Biochemist: The site exposes greasy methionine, isoleucine and leucine side chains right beside charged and polar ones. How does a binder cover the first kind while satisfying the second? The target is a dinitrogenase iron-molybdenum cofactor biosynthesis protein from a Candidatus Lokiarchaeota archaeon, and the binder is a nanobody, numbered sequentially along its chain.

Target: MRKIIAIPANGPDLSDTISEHFGHCNYYLGVQINEDQTFEKTFSIQNNGHTGCMEPVMNLINKSVTEVIVGGIGGRPYMGFIQLGIPLNQGIVGRTVRENVELFINGKLTPLKDASCGGDPTHTHN

Starting binder: QVQLQESGGGLVQAGGSLRLTCALSERISSFIFLGWFRQPPGKEREFVASLISIGDSLHYTDSVKGRFTISRDNAENTLYLQMNSLKTEDTAVYYCAALRLLRGSPSGRETYWGQGTQVTVSS

Here is the predicted structure of the unmutated complex.
């Protein structure tokens, strides 16, 4: 099955590192994973910082995103993805988008269980 | 074969109001997401408003907050967008969208789009 993975990133390219933050990242990158497990970037959305925390979640519907890889995510966008049935995967901060996609393809990323604002319980609810 | 049909667009002067309607060919309650998107001239389609049926969560893009209201009528299988205090910047083709979980589909989800209705706000 073809997958379209969204990844918050610090820059517009696969060689850029993933963001620590879903809502306050510089870019949202889209990567299509083909049935032969090759992949390519299919979109890059620059985050201008003028939107609420839920607008990025809703714009990913517009892009047919099937799963998301995050470095960290706040409670409201986390609950949005849960409500929409879009799986979240814990990415590895400090590594590139490309590296994180490769880890995802190889089954090396774990599903995200809770909102991950540094393990701070202030973001454990929506 | 889910079909969405928008209506209610047209030409209106700035400050005016329009109500967009999206008729769904299947039970509106079978969709977990209902929303409105718009495509301004020369720009990509962008989010406007949504209703996530679990928890009855409403969301709006900042530029329409306080002016637009999304709502639905379950008995009529209809989604609405009430647009008040229209601005020339609201000129766009407006699309309704609906998403449901679908066991057996490749992604487990399907999103359906309408054909769009033109809204033109003149100054």
């Amino acid at each position: 099955m073809r997958k379209i993975i969204a990844i918050p990133a610090n820059g517009p390219d696969l060689s850029d590192t993933i963001s620590e933050h879903f809502g306050h990242c510089n870019y949202y990158l889209g990567v299509q994973i083909n049935e032969d497990q090759t992949f390519e970037k299919t979109f890059s959305i620059q985050n201008n910082g003028h939107t609420g925390c839920m607008e990025p979640v809703m714009n990913l519907i517009n892009k047919s995103v099937t799963e998301v890889i995050v470095g960290g995510i706040g409670g409201r966008p986390y609950m949005g993805f849960i409500q929409l049935g879009i799986p979240l995967n814990q990415g590895i901060v400090g590594r590139t988008v490309r590296e994180n996609v490769e880890l995802f393809i190889n089954g090396k990323l774990t599903p995200l269980k809770d909102a991950s604002c540094g393990g701070d319980p202030t973001h454990t609810h929506n | 074969q889910v079909q969405l049909q928008e209506s209610g667009g047209g030409l209106v002067q700035a400050g005016g109001s329009l109500r967009l309607t999206c008729a769904l060919s299947e039970r509106i309650s079978s969709f977990i997401f209902l929303g409105w998107f718009r495509q301004p001239p020369g720009k990509e389609r962008e989010f406007v408003a949504s209703l996530i049926s679990i928890g009855d969560s409403l969301h709006y893009t900042d530029s329409v907050k306080g002016r637009f209201t999304i709502s639905r009528d379950n008995a009529e299988n209809t989604l609405y967008l009430q647009m008040n205090s229209l601005k020339t910047e609201d000129t766009a083709v407006y699309y309704c969208a609906a998403l449901r979980l679908l066991r057996g589909s490749p992604s487990g989800r399907e999103t359906y789009w309408g054909q769009g209705t033109q809204v033109t706000v003149s100054s």

Structural biologist: Every structure and outcome here comes from computation, with no assay behind it. At the start, binder F33, F47, S50, I52 and H59 gather around M58 on a target helix, while binder I32 and F33 cover target L84. The framework adds polar links: E44 to target K63, R45 to target N62 and T61 to target E55. We compare each design with the reference, the best one so far.

Biochemist: Is S57R expected to enhance or reduce affinity?

Structural biologist: It is expected to do neither, so the starting binder remains the reference. This CDR2 serine only grazes target Q83, and arginine does the same. The added length and charge find no new partner.

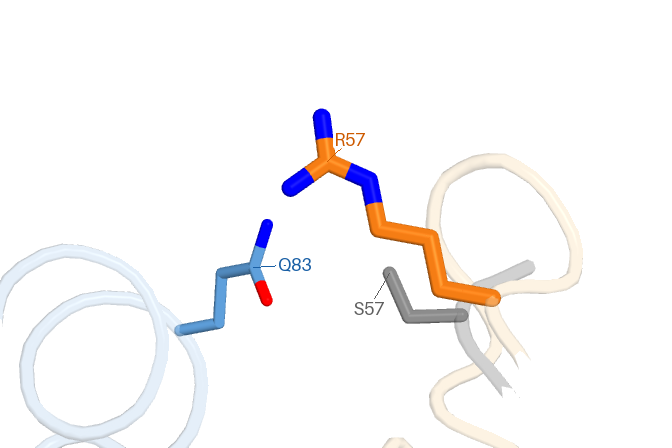
Binder replacement S57R near target Q83, with the old side chain gray, the new one orange and target residues blue. These views use one predicted model apiece and draw its polar contacts as dashes; the text goes by what most predictions agree on, which may be fewer bonds.

Biochemist: A colleague thinks L99F/S107T binds more poorly than the reference. Is that so?

Structural biologist: No, predicted binding is comparable, and we keep neither replacement. In CDR3, F99 rests against target I61 and L84, which leucine only brushes, and T107 trades a faint touch on target M1 for packing on T66. Binder R45 gains a hydrogen bond to the target N62 backbone, but binder F47 loses target E55. The gains and losses may cancel.

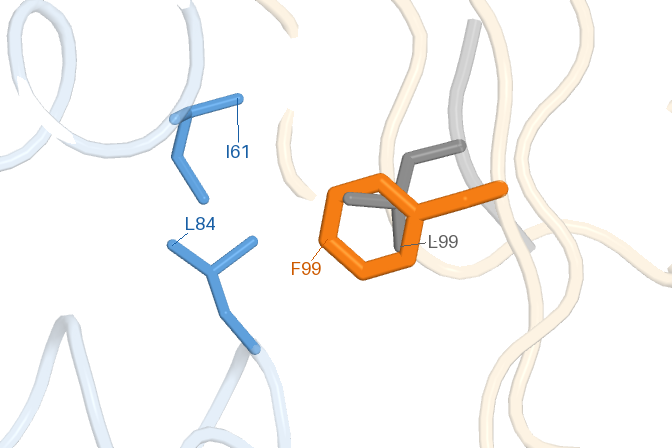
Binder replacement L99F with target I61 and L84.

Biochemist: What happens to binding with H59I?

Structural biologist: It probably stays level in the model, and histidine stays. H59 in CDR2 lies against target M54 and M58, whereas isoleucine reaches only M54. Its contact with M58 therefore seems dispensable here.

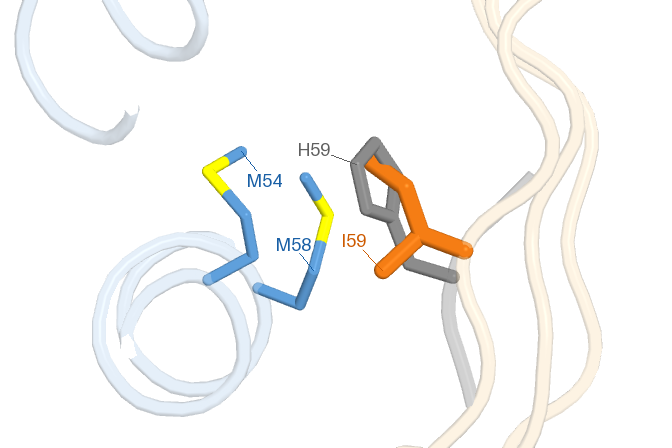
Binder replacement H59I with target M54 and M58.

Biochemist: What is the net effect of F33Y/S57T/P106M?

Structural biologist: A predicted net loss, so the reference stands. Y33 in CDR1 keeps the phenylalanine's contacts with target M58, I61 and L84. T57 loses the slight touch on target Q83, and M106 in CDR3 gives up proline's packing on target M1 to skim G85. A hydroxyl may be unwelcome in the greasy patch around position 33, but the three effects cannot be separated.

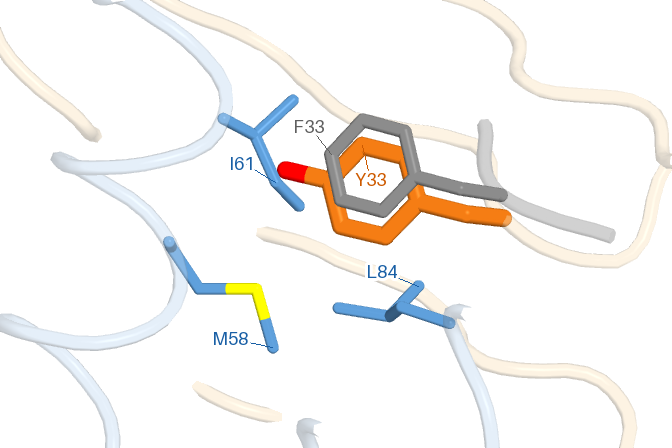
Binder replacement F33Y with target M58, I61 and L84.

Biochemist: True or false: P106R/S107G would outperform the reference.

Structural biologist: False, the two are predicted to tie, and the reference is unchanged. Arginine loses proline's contact with target M1 and settles on nothing else, while glycine brushes M1 much as serine does. That proline contact apparently contributes little.

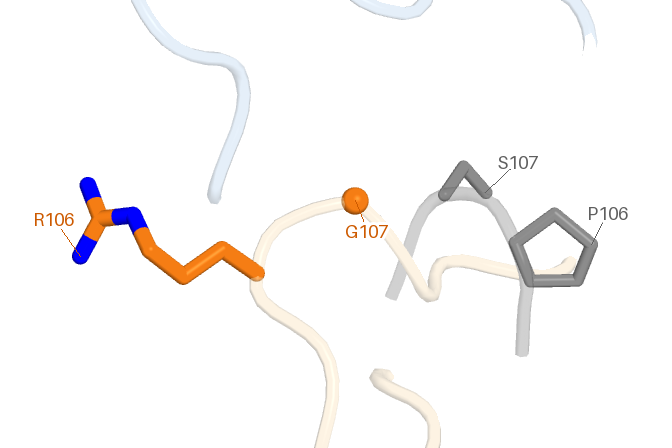
Binder replacements P106R/S107G, with the old binder laid onto the new pose and no target residue near enough to draw.

Biochemist: Should we expect I32L/S50M to raise or lower affinity?

Structural biologist: It is expected to lower it sharply, and we discard it. In the reference, I32 of CDR1 sits on target L84 and S50 of CDR2 on target M58. The variant has no reliable placement, so I cannot describe new contacts. Methionine may crowd a space suited to serine, or leucine may fit L84 less well than isoleucine.

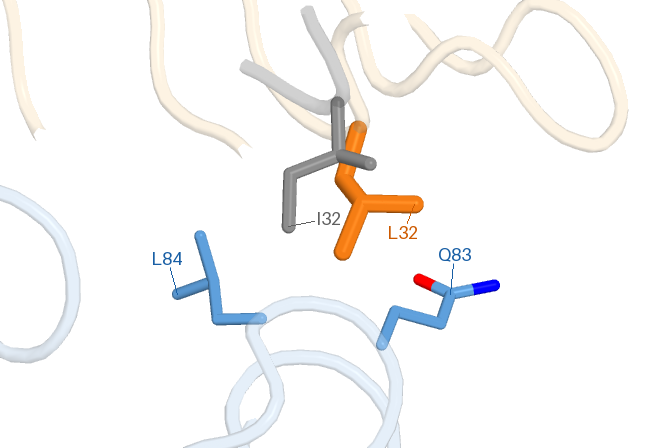
Binder replacement I32L with target Q83 and L84.

Biochemist: My colleague suspects that P106S/T111D weakens binding. Do you agree?

Structural biologist: No, it is predicted to bind more strongly and becomes the reference. S106 leaves target M1 and just grazes G85, while D111, also in CDR3, loses threonine's faint contact with target I61. Binder R45 gains a hydrogen bond to the target N62 backbone, but that also appears with L99F/S107T, which only ties. The contacts leave this gain largely unexplained.

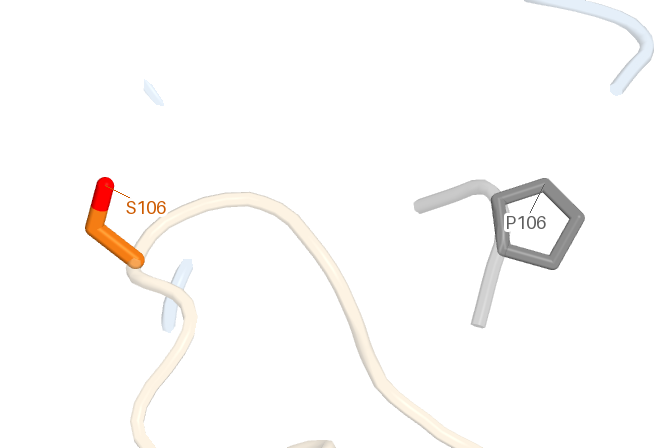
Binder replacement P106S, with the old binder laid onto the new pose and no target residue near enough to draw.

Biochemist: How does binding respond to I32H/R109W?

Structural biologist: It probably deteriorates greatly, since the model finds no convincing pose, and the reference holds. I32 offers target L84 a nonpolar partner, while R109 in CDR3 now hydrogen-bonds to the target V65 backbone and lies against I86. Histidine is more polar than isoleucine, and tryptophan lacks arginine's flexible reach. Either could be responsible.

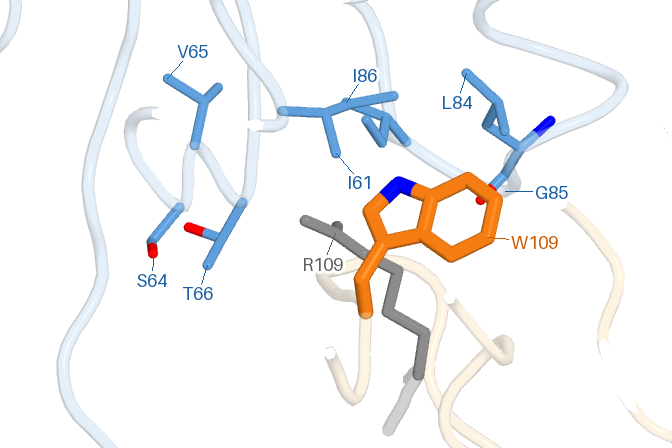
Binder replacement R109W with target residues including V65, G85 and I86.

Biochemist: And the net effect of H59R?

Structural biologist: A large predicted loss, so H59 remains. Histidine's packing on target M54 and M58 gives way to a complex with no dependable arrangement. Since isoleucine is tolerated here, I infer that the ring is optional, but that a long, positively charged side chain suits these methionines poorly.

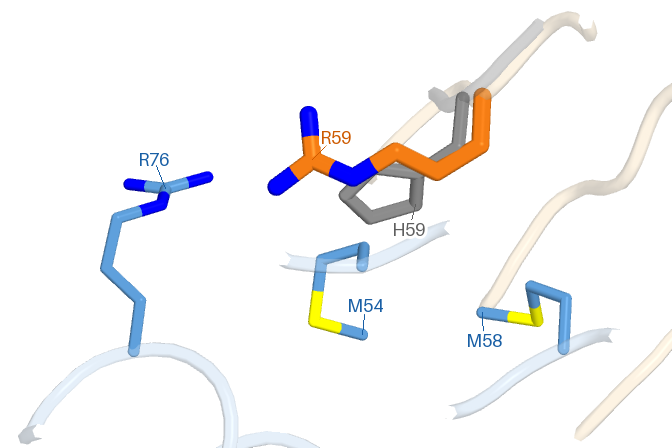
Binder replacement H59R with target M54, M58 and R76.

Biochemist: True or false: S107Y would beat the reference.

Structural biologist: False, the prediction is a tie, and serine stays. In this reference S107 rests on target P87, and so does tyrosine. Aromatic rings often stack well on proline, but the extra surface brings no evident benefit.

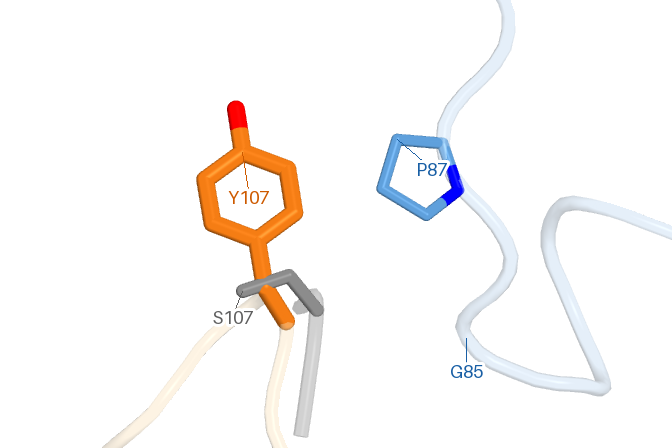
Binder replacement S107Y with target G85 and P87.

Biochemist: Is S50W/H59L/S106N expected to enhance or reduce affinity?

Structural biologist: It is expected to reduce it severely, and none of it carries forward. Binder S50 and H59 both contact target M58, H59 also meets M54, and S106 skims target G85. The variant cannot be placed with confidence. I suspect the bulk of tryptophan, since methionine at 50 also accompanies a large loss, but neither is examined alone.

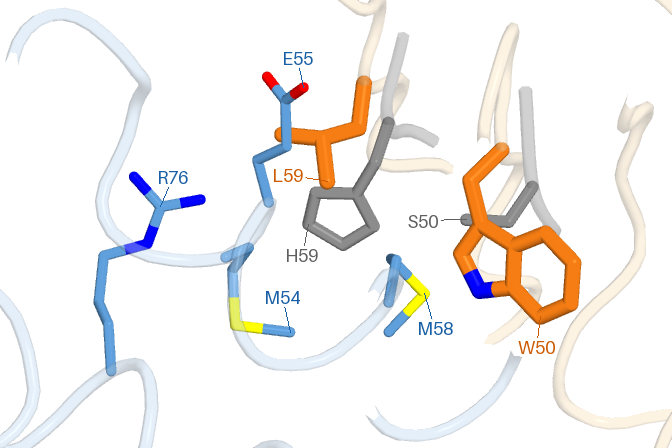
Binder replacements H59L/S50W with target M54, E55, M58 and R76.

Biochemist: Is my colleague right that F33L/L101W binds more poorly than the reference?

Structural biologist: Yes, according to the prediction, so we drop it. L33 still meets target M58 and L84. In CDR3, L101 only brushes target L84 and G85, whereas tryptophan packs against both, reaches Q83 and hydrogen-bonds to the L84 backbone. Meanwhile binder H59 loses target M58. The smaller residue at 33 may fill the central patch less well, or tryptophan may shift the fit despite its extra contacts.

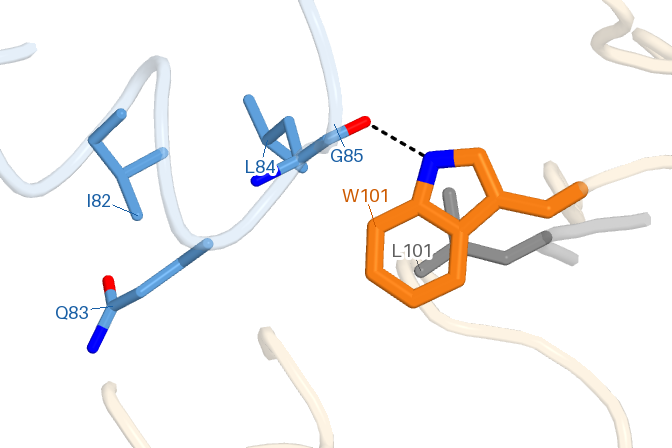
Binder replacement L101W with target I82, Q83, L84 and G85.

Biochemist: What happens when the binder carries R103P?

Structural biologist: Modelled binding probably stays level, and the reference is retained. Neither residue makes a lasting target contact from this CDR3 position. The loop seems to tolerate both the lost charge and proline's backbone restriction.

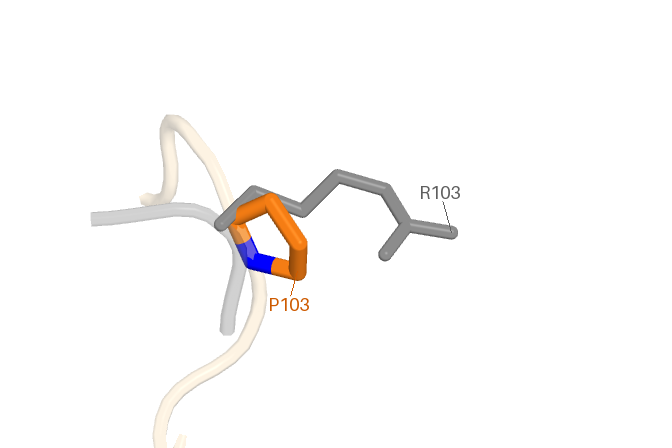
Binder replacement R103P, with no target residue near enough to draw.

Biochemist: What is the net effect of S107G?

Structural biologist: A predicted net gain, making this the new reference. Serine's packing on target P87 disappears and glycine makes no persistent contact, so the contacts do not explain it. Glycine may let CDR3 adopt a more comfortable shape. Any such benefit seems to depend on its surroundings, because P106R/S107G only ties in the starting binder.

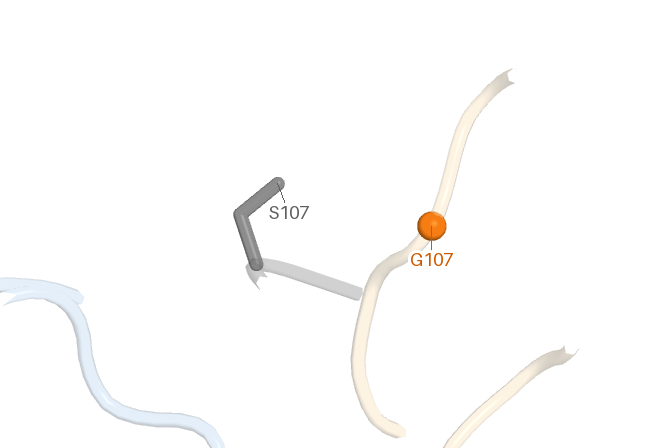
Binder replacement S107G, with the old binder laid onto the new pose and no target residue near enough to draw.

Biochemist: True or false: S105V/S106R/D111E would outperform the reference.

Structural biologist: True in the prediction, and all three carry forward. None of the old CDR3 residues holds a steady contact. Now V105 packs on target M1, and R106 forms a salt bridge with target E67, lies against P87 and hydrogen-bonds to N89. E111, one methylene longer than aspartate, reaches target S64 with a hydrogen bond. Binder I52 loses target Q83. The arginine chemistry looks well matched, but R106 finds no partner in P106R/S107G, so the credit belongs to the combination.

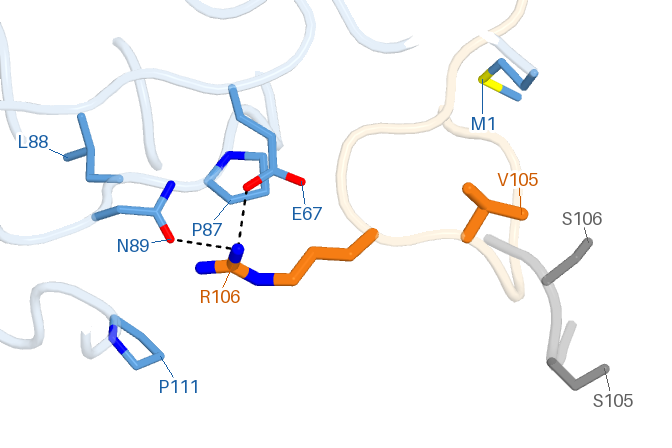
Binder replacements S106R/S105V, with the old binder laid onto the new pose, beside target residues including M1, E67, P87 and N89.

Biochemist: Which way is I32P/G107T expected to move affinity?

Structural biologist: Steeply down in the model, so the reference stays. Proline loses isoleucine's packing on target L84 and merely grazes Q83. G107 lightly touches target T66, G85 and P87 in this reference, and threonine keeps only P87. Binder L101 gains packing on target G85. Uncovering L84 is a plausible cause, although losing glycine's flexibility could also matter.

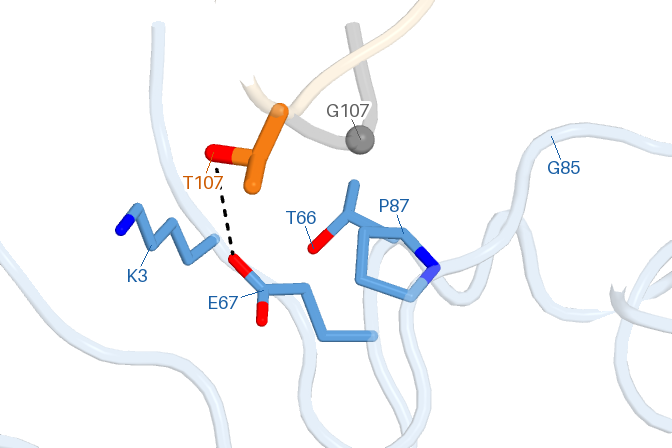
Binder replacement G107T with target residues including T66, G85 and P87.

Biochemist: My colleague expects L101R/L102I to bind more poorly. Is that true?

Structural biologist: No, computed binding is comparable, and we keep the leucines. R101 rests on target G85, where leucine brushes L84 and G85, and I102 loses a faint contact with target M1. These CDR3 positions appear peripheral enough to accept even a charge at 101.

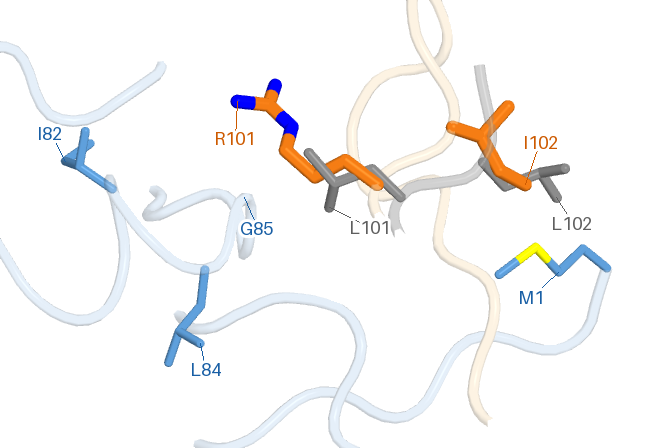
Binder replacements L101R/L102I with target M1, I82, L84 and G85.

Biochemist: What happens to binding with R106P/R109I?

Structural biologist: It probably deteriorates badly, with no trustworthy pose predicted, and the reference stands. Proline cannot reproduce R106's salt bridge to target E67 or its hydrogen bond to N89. Isoleucine's side chain cannot supply R109's hydrogen bond to the target V65 backbone. The starting binder accommodates proline at 106, which casts suspicion on position 109, but the surrounding loop differs.

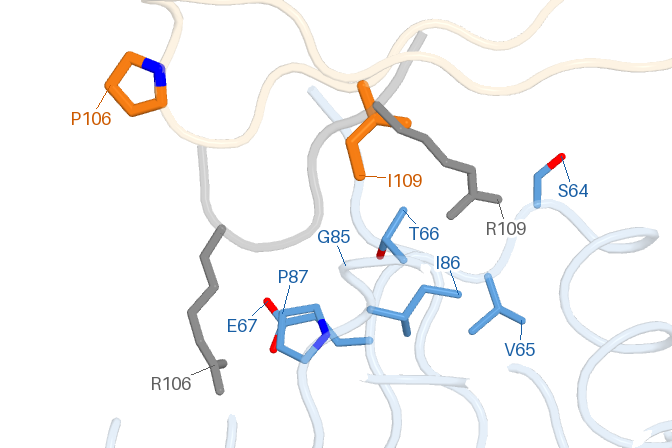
Binder replacements R109I/R106P, with the variant laid onto the earlier design's pose, beside target residues including V65, E67 and P87.

Biochemist: Which design is best overall?

Structural biologist: The one carrying S105V/P106R/S107G/T111E relative to the start, all in CDR3. It is predicted to bind far better than the starting binder, with a confidently modelled interface.

Final binder: QVQLQESGGGLVQAGGSLRLTCALSERISSFIFLGWFRQPPGKEREFVASLISIGDSLHYTDSVKGRFTISRDNAENTLYLQMNSLKTEDTAVYYCAALRLLRGVRGGREEYWGQGTQVTVSS

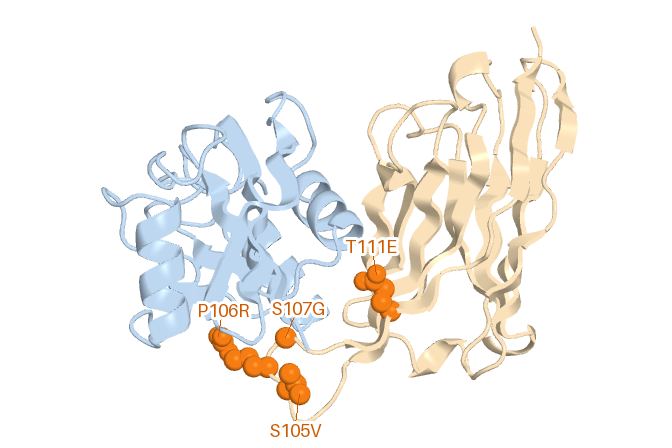
The whole final complex, with the target pale blue, the binder pale orange and side chains that differ from the start as orange spheres.

Biochemist: So what does this target want from a binder?

Structural biologist: The predictions favor a close-fitting, mostly nonpolar cover over target M54, M58, I61 and L84. Binder I32, F33, F47, I52 and L99 supply it, with a small serine at 50 and histidine at 59, where isoleucine also serves. The framework holds the helix through binder E44 to target K63, R45 to N62 and T61 to E55, although no design replaces those residues.

At the edge, they favor valine at binder 105 against target M1, glycine at 107, and long polar side chains with specific partners: R106 for target E67 and N89, R109 for the V65 backbone, and E111 for S64.

They argue against arginine at binder 59. They also caution against bulk at 50 and against replacing I32, F33 or R109, though those warnings rest on combined replacements. Extra contacts alone do not guarantee better predicted binding.